A protein surface that sets hydrophobic side chains among charged ones poses a double problem: a binder must cover the nonpolar atoms while compensating any charge it strips of water. The site considered here, on a DUF1376 domain-containing protein from Agrobacterium vitis, spreads such a mixture over helices, strands and loops. The binder is an antibody Fv, numbered sequentially along each chain. All structures and effects on binding are computed, not measured.

Target sequence: MSKRLAYHRRYHAEALEGFRGLTLEQRGAYQTILDLIYDNGGPLEYRERWLAGQLNCSVRKARSLVTDLVELGKLYVSDDHMIANRRADIELLDARAVYDATSRAAAEREERKRATKHTDFAPAGRHRKN

Starting design, which serves as the first lead: VH: QVQLVQSGAEVKKPGSSVKVSCKASGYTFAFATVHWVRQAPGQGLEWMGEIYPAKGRTDYNQRFKGRVTITADESTSTAYMELSSLRSEDTAVYYCARQIPPVYNNLDIWGQGTLVTVSS VL: DIVMTQTPLSLSVTPGQPASISCRSSQSLLDDYGTELLHWYLQKPGQSPQLLIYEASNRASGVPDRFSGSGSGTDFTLKISRVEAEDVGVYYCMQDLQAPPTFGQGTKLEIK

Here is the predicted structure of the unmutated complex.
Amino acid sequence: MSKRLAYHRRYHAEALEGFRGLTLEQRGAYQTILDLIYDNGGPLEYRERWLAGQLNCSVRKARSLVTDLVELGKLYVSDDHMIANRRADIELLDARAVYDATSRAAAEREERKRATKHTDFAPAGRHRKN
Amino acid sequence: QVQLVQSGAEVKKPGSSVKVSCKASGYTFAFATVHWVRQAPGQGLEWMGEIYPAKGRTDYNQRFKGRVTITADESTSTAYMELSSLRSEDTAVYYCARQIPPVYNNLDIWGQGTLVTVSS
Amino acid sequence: DIVMTQTPLSLSVTPGQPASISCRSSQSLLDDYGTELLHWYLQKPGQSPQLLIYEASNRASGVPDRFSGSGSGTDFTLKISRVEAEDVGVYYCMQDLQAPPTFGQGTKLEIK
């Protein structure tokens, strides 16, 4: 899997803020889906039965959790039916840029600093923070 | 291509009801909120309410609560807005618009509008 | 309800000149995540509104870079660096912080 991201920087305060307002089940689903996105190296095709297997729950529960997480602004479904996360989109671009620079043997990787160090959380709507 | 196509213009008598449809195509209907916004002739924009089709969850502007009902049919990718007890002041163009929470573009796609004329 | 106030209500501009439209809210539009929930729409004559700027400063897809948004808290500005004939219409700001979402009264832009 050429675009797989095995690890990434994670700031605990930002992560905890991202969970704010989520139930225990919603937090579990959110984190698992984020890991699936990173492991895939990009957005996930929305396949309910597959996702239910990954979440280790019924298809109905998986659908409900995705439905809630989209309403809360933690996930979105693109026009081509892919589950994604705005923050993960940015992190994957940053990680890929670092990887490519390292592979080219150029040692000045610090000059390639990602301009997107500021956090771009999903936009808050009237429903997101509750 | 993403689009919202609304039903045609209507002429109604005071006290009656109108139901405007908004058919979506080119995106996953269930996961995008559909909003209804109206514009009286020569006036500004007024938000009426919204629906999140995946849950059927609605939210209404209290100015219309009790007279407006918003529904969605996922099988036809169509949202509906019904306004009851019509008055001459309800003469307006009624728009539907989508919002994909939580993407960057709020109300990024609008229907063409439906003129509803209320006259005796 | 959050009241949105636009100034001016009408603006007449010579082609090629800049234009600036102000939007003020009755309370801060900053959410808990640092996002300004203020959007700008243009309604060209005889058309549906179209999104120009979302979250105060981000241009929507297909919007020319002569349009820019700025501001925070309660004060927001839409700027057009060089007005063109196709920019004629009514500009609305909208808040999406609290239900009901509310629009400004609109600013009509005309070519002088």

Were the binder to take on light-chain Tyr33→Asp, the predicted result would be weaker binding. This CDR-L1 tyrosine rests against target Glu17, and with aspartate there the complex cannot be placed reliably. Losing the ring and bringing one carboxylate toward another may both contribute in this setting.

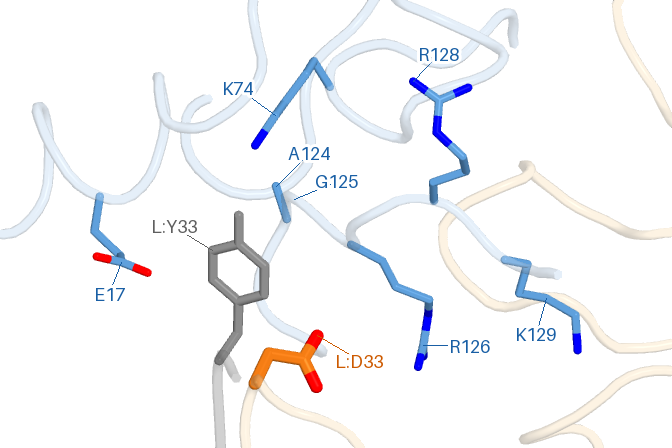
Light-chain Tyr33→Asp, with the old side chain in gray, the new one in orange and target residues, including Glu17 and Lys74, in blue. Only one of the repeated predictions is pictured each time, with dashes for its possible hydrogen bonds; the description keeps to bonds found in a majority of the models.

Heavy-chain Pro101→Ala + light-chain Asp31→Leu greatly weakens predicted affinity. The CDR-H3 proline grazes target Val70, Leu75 and Tyr76, while the aspartate has no lasting partner on the target. The variant yields no dependable structure. Such light contacts hardly explain the loss, although either residue might help to shape its loop.

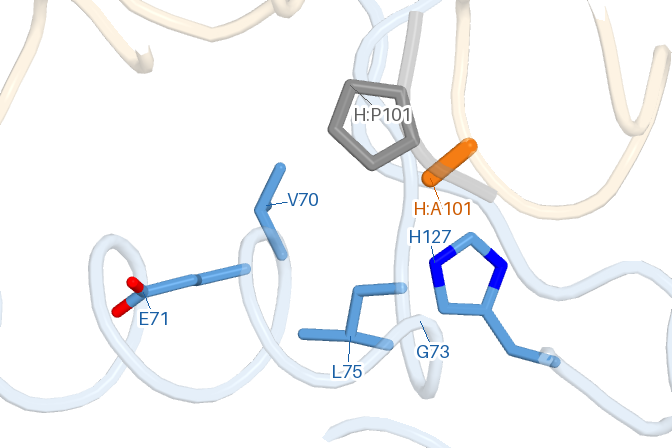
Heavy-chain Pro101→Ala near target Val70, Glu71, Gly73 and Leu75.

Against the target, heavy-chain Tyr104→Arg makes for an essentially unchanged binder in the prediction. The CDR-H3 tyrosine only brushes target Arg86. With arginine, the binder shifts and the side chain holds no regular contact, so little seems to be lost or gained. The starting design remains the current lead.

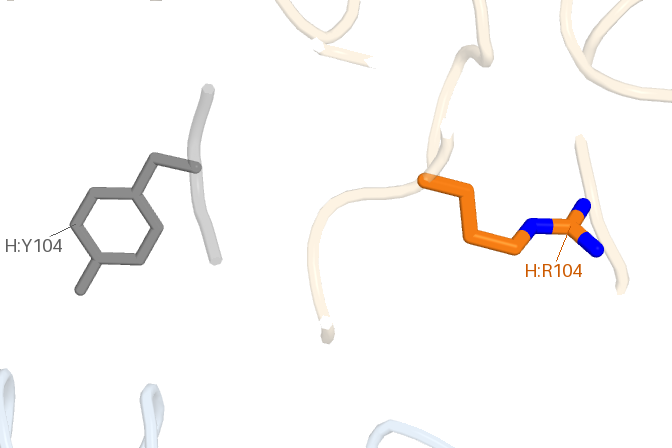
Heavy-chain Tyr104→Arg, with the old binder laid onto the new pose and no target residue close enough to draw.

The light-chain Leu37→Trp variant's computed affinity, compared with that of the current lead, is far lower. This CDR-L1 leucine makes no sustained contact with the target, and the variant has no clear binding geometry, so contacts offer no explanation. The bulky indole may crowd the neighboring binder loops.

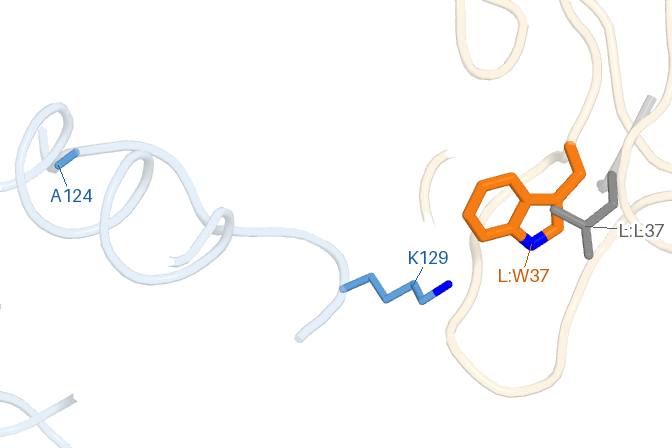
Light-chain Leu37→Trp with target Ala124 and Lys129.

For heavy-chain Thr28→Ile, the prediction is impaired binding. In CDR-H1, the threonine lies against target Val77 and hydrogen-bonds to target His81, both strand residues. Isoleucine keeps the branched shape but lacks the hydroxyl. The missing hydrogen bond is a plausible cause, though the variant's placement is too uncertain to confirm it.

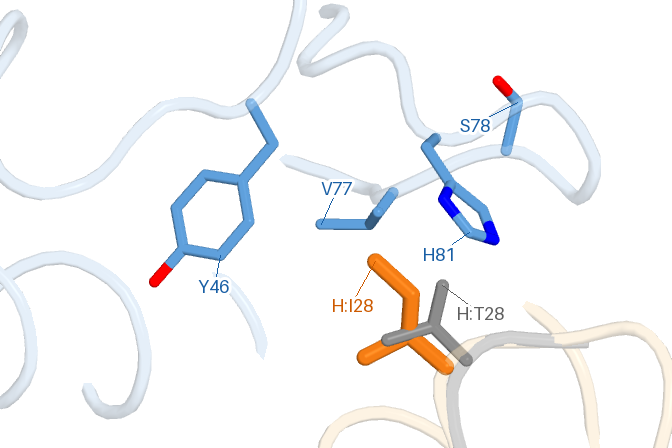
Heavy-chain Thr28→Ile beside target Tyr46, Val77, Ser78 and His81.

The model suggests that light-chain Asp96→Thr leaves affinity higher than before. The CDR-L3 aspartate forms a salt bridge with target Arg126, whereas threonine has no regular target partner. The binder repositions, and heavy-chain Pro102 loses its packing against target Tyr76. These losses do not explain a gain, but exposed salt bridges often contribute little, and releasing this one may permit a better overall fit. The variant becomes the current lead.

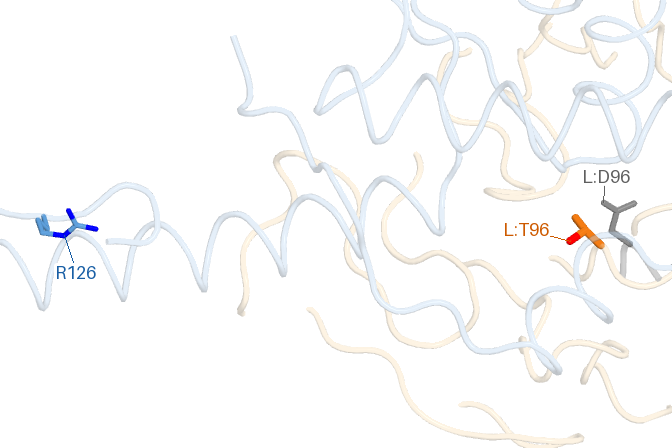
Light-chain Asp96→Thr and target Arg126.

Were this lead to take on heavy-chain Arg98→Met + Tyr104→Met, the expected result would be weaker binding. Heavy-chain Arg98 pairs with Asp79 in a target loop, a salt bridge that methionine cannot form. Heavy-chain Tyr104, which now lies against target Arg86, gives way to a methionine that meets target Gly73 instead. The binder shifts, bringing heavy-chain Tyr27, Ala54 and Pro102 against target Asp79, Thr67 and Tyr76, respectively. The added packing apparently fails to repay what is lost, though the two mutations cannot be judged separately.

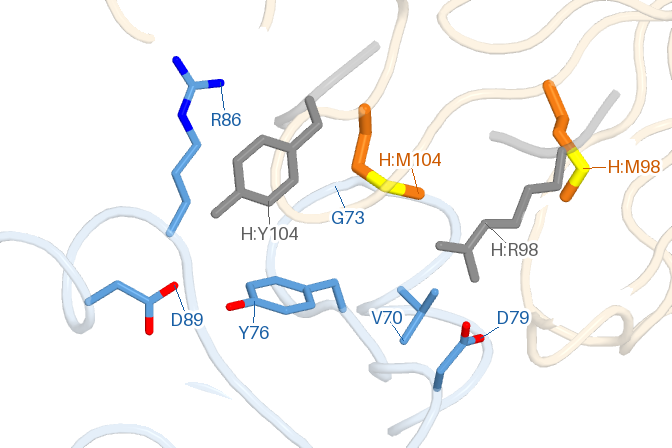
Heavy-chain Arg98→Met + Tyr104→Met among target Gly73, Tyr76, Asp79 and Arg86.

Heavy-chain Ala30→Trp + Pro102→Leu + Tyr104→Glu sharply reduces modelled affinity. In the current lead, the alanine skims target Arg63, the proline sits against target Gly73 and the tyrosine leans on target Arg86. No reliable complex emerges for the variant. Added bulk, altered CDR-H3 geometry and the exchange of a ring for a charge are all possible causes.

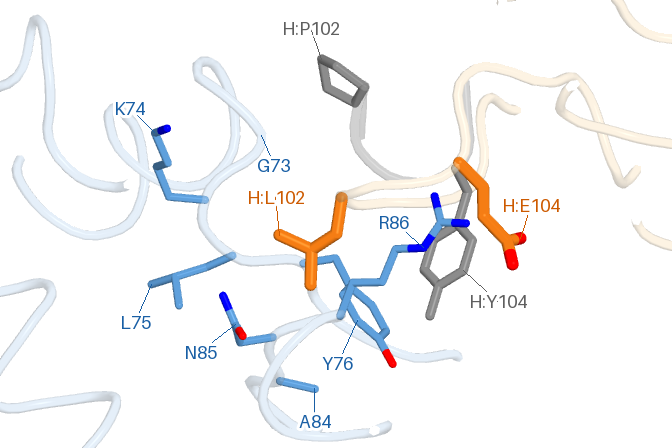
Heavy-chain Pro102→Leu + Tyr104→Glu laid onto the earlier design's pose, near target Gly73, Tyr76 and Arg86.

Against the target, heavy-chain Tyr52→Phe + heavy-chain Pro102→Gly + light-chain Tyr33→Asp is predicted to make a better binder. In CDR-H2, phenylalanine gives up the tyrosine's packing with target Thr67 and its hydrogen bond to that residue's backbone, but keeps the ring against target Val70 and Glu71. Where the proline pressed on target Gly73, glycine makes only glancing contact with it and with target Arg86. Heavy-chain Phe31 loses target Val66 as the binder moves.

The light-chain tyrosine, by now only grazing target Glu17 and Lys74, becomes an aspartate with no persistent contact. That mutation is unfavorable alone in the starting design, so it may cost less in this geometry or be outweighed by its companions. All three mutations pass into the current lead, with none individually credited.

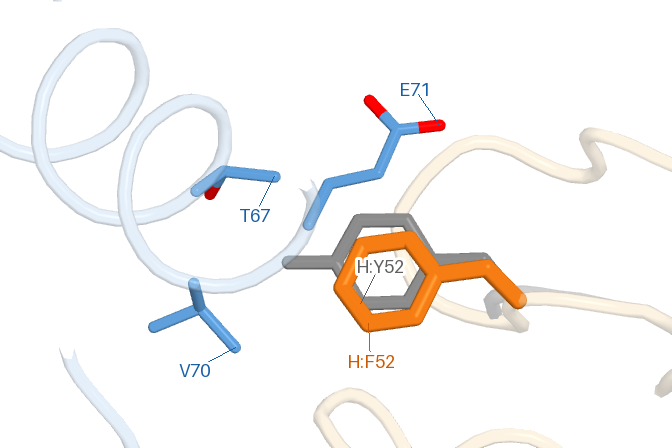
Heavy-chain Tyr52→Phe beside target Thr67, Val70 and Glu71.

The heavy-chain Ala54→Val + Tyr104→Arg variant's predicted affinity is lower than the current lead's. Valine turns a faint touch on target Thr67 into packing, while arginine abandons the tyrosine's contact with target Arg86. In the shifted complex, heavy-chain Pro101 meets target Tyr76 and makes a backbone hydrogen bond to target Arg86. However, heavy-chain Ile100 and Val103 leave target Tyr76, and light-chain Glu55 loses its salt bridge to target Arg86. Since the same arginine mutation is neutral in the starting design, simple charge repulsion seems an incomplete explanation, and the wider rearrangement may matter more.

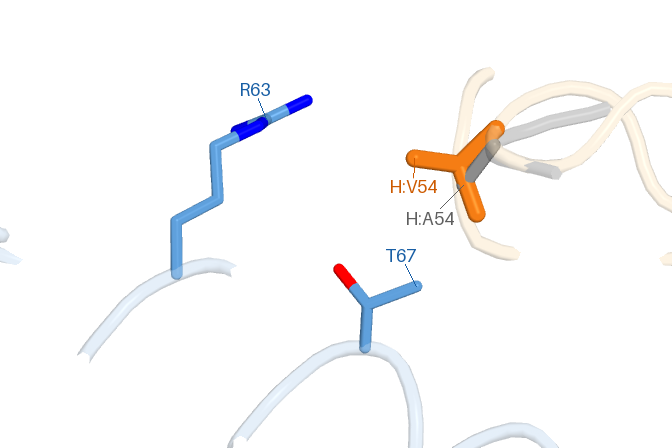
Heavy-chain Ala54→Val with target Arg63 and Thr67.

For heavy-chain Lys55→His + Tyr104→Trp, the computed outcome is impaired binding. The CDR-H2 lysine forms salt bridges with Asp68 and Glu71, about one turn apart on a target helix. Histidine still fits against this helix and hydrogen-bonds to both acids, but it is mostly uncharged at neutral pH and probably a weaker partner. The tryptophan also fails to keep the tyrosine's contact with target Arg86, so the cost may be shared.

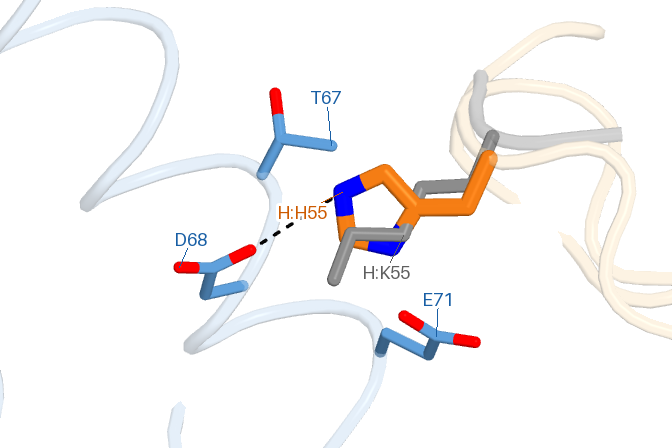
Heavy-chain Lys55→His facing target Thr67, Asp68 and Glu71.

The model suggests that heavy-chain Phe31→Leu + Tyr104→Gln raises affinity. In CDR-H1, leucine retains the phenylalanine's contacts with target Thr67, Val70 and Val77 but no longer reaches target Tyr46. Glutamine trades the tyrosine's packing against target Arg86 for a light touch on target Gly73. Elsewhere, heavy-chain Phe52 gains contact with target Thr67, and heavy-chain Thr28 parts from target Val77. The smaller leucine may let the adjacent loop settle against the helix, although its contribution is not isolated. Both mutations are carried forward.

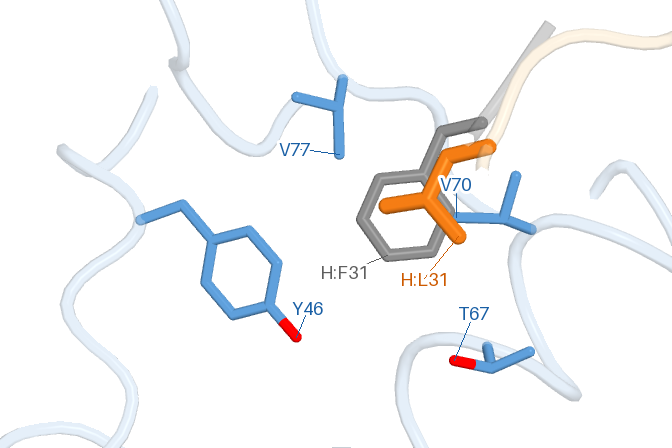
Heavy-chain Phe31→Leu among target Tyr46, Thr67, Val70 and Val77.

Were the current lead to take on heavy-chain Leu31→Ala + heavy-chain Arg57→Phe + light-chain Glu55→Arg, the predicted result would be a large loss of binding. Alanine is probably too short to span target Thr67, Val70 and Val77 as leucine does. Phenylalanine cannot reproduce the arginine's salt bridge with target Glu71, and the light-chain mutation puts a positive charge where glutamate paired with target Arg86. Any of these could matter, and no trustworthy structure is available to distinguish them.

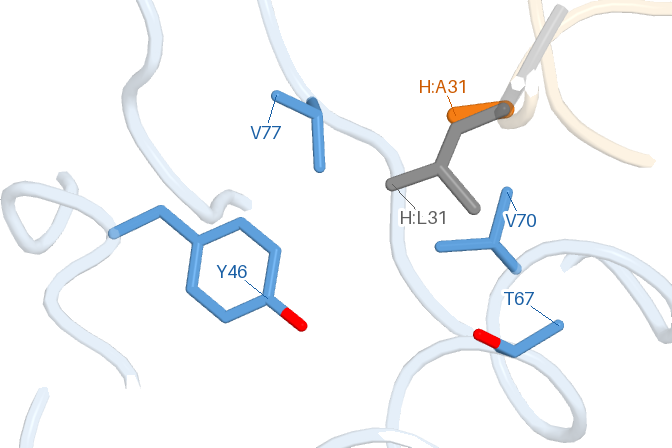
Heavy-chain Leu31→Ala laid onto the earlier design's pose, with target Tyr46, Thr67, Val70 and Val77.

Heavy-chain Lys55→Glu severely weakens expected affinity. The lysine lies along target Thr67, Asp68 and Glu71, pairing with both carboxylates, whereas the glutamate variant finds no well-defined placement. Repulsion among three neighboring acids is the likely reason. This single mutation, consistent with the histidine variant, argues for a positive charge here.

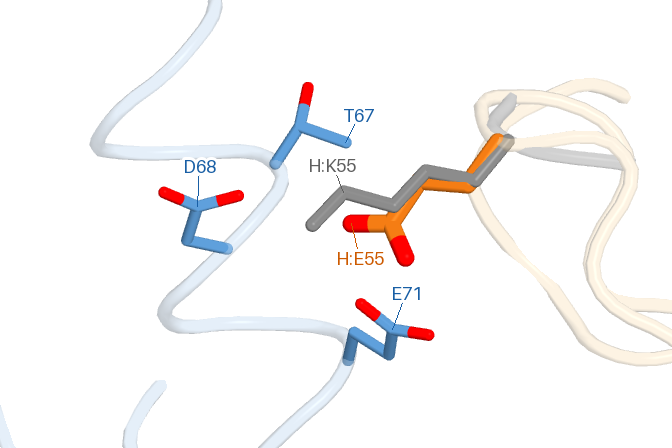
Heavy-chain Lys55→Glu laid onto the earlier design's pose, with target Thr67, Asp68 and Glu71.

The heavy-chain Leu31→Met variant's modelled affinity, compared with that of the current lead, is lower. Methionine keeps the contacts with target Thr67, Val70 and Val77 and extends to target Tyr46. Heavy-chain Thr28 regains target Val77 and heavy-chain Ala54 meets target Thr67, but heavy-chain Phe52 and Lys55 both lose their packing against that threonine. Like phenylalanine at this position, methionine reaches farther than leucine, possibly at the expense of how CDR-H2 sits on the helix.

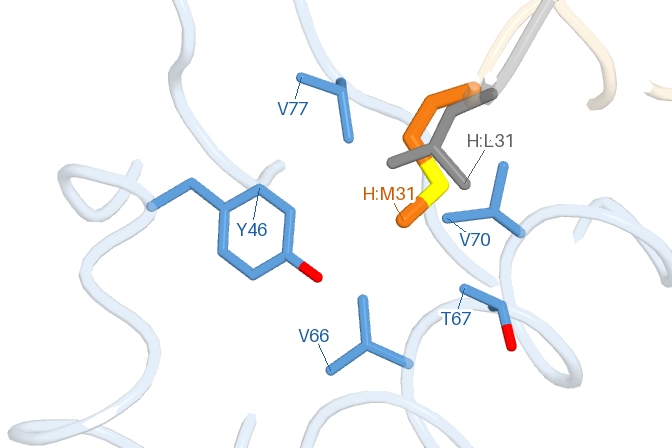
Heavy-chain Leu31→Met among target Tyr46, Val66, Thr67, Val70 and Val77.

The best design of the series combines heavy-chain Phe31→Leu + Tyr52→Phe + Pro102→Gly + Tyr104→Gln with light-chain Tyr33→Asp + Asp96→Thr. It is predicted to bind far better than the starting design, although its modelled interface is only moderately certain.

Final sequence: VH: QVQLVQSGAEVKKPGSSVKVSCKASGYTFALATVHWVRQAPGQGLEWMGEIFPAKGRTDYNQRFKGRVTITADESTSTAYMELSSLRSEDTAVYYCARQIPGVQNNLDIWGQGTLVTVSS VL: DIVMTQTPLSLSVTPGQPASISCRSSQSLLDDDGTELLHWYLQKPGQSPQLLIYEASNRASGVPDRFSGSGSGTDFTLKISRVEAEDVGVYYCMQTLQAPPTFGQGTKLEIK

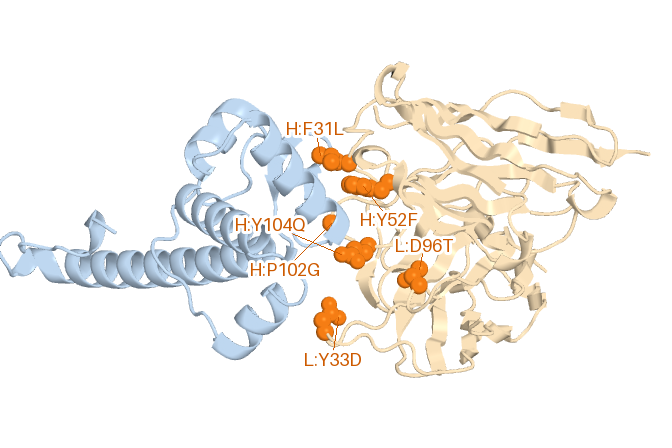
The whole final complex, with the target in pale blue, the binder in pale orange and the side chains that differ from the start as orange spheres.

The predictions favor a binder that covers the nonpolar patch of this target and answers the charges around it. Target Thr67, Val70 and Val77 take a medium-sized hydrophobic residue at heavy-chain position 31, with leucine preferred to methionine. An aromatic ring at heavy-chain position 52 lies against the target helix and apparently needs no hydroxyl, while heavy-chain Pro101 meets target Tyr76 and the framework residue heavy-chain Val2 meets target Asp79.

Around this core, the favored design sets heavy-chain Lys55 against target Asp68 and Glu71, heavy-chain Arg57 against target Glu71, heavy-chain Arg98 against target Asp79, and light-chain Glu55 against target Arg86. Of these charges, only the lysine is tested alone. Heavy-chain Thr28 supplies a small hydrogen-bonding partner for target His81. By contrast, heavy-chain position 104 need not be aromatic, and light-chain position 96 does better with threonine than with an acid paired to target Arg126.

The predictions disfavor reversing or removing the charges around the core, replacing heavy-chain Thr28 with a nonpolar residue, and introducing a bulky ring at light-chain position 37. Extra packing alone is no assurance of better predicted binding.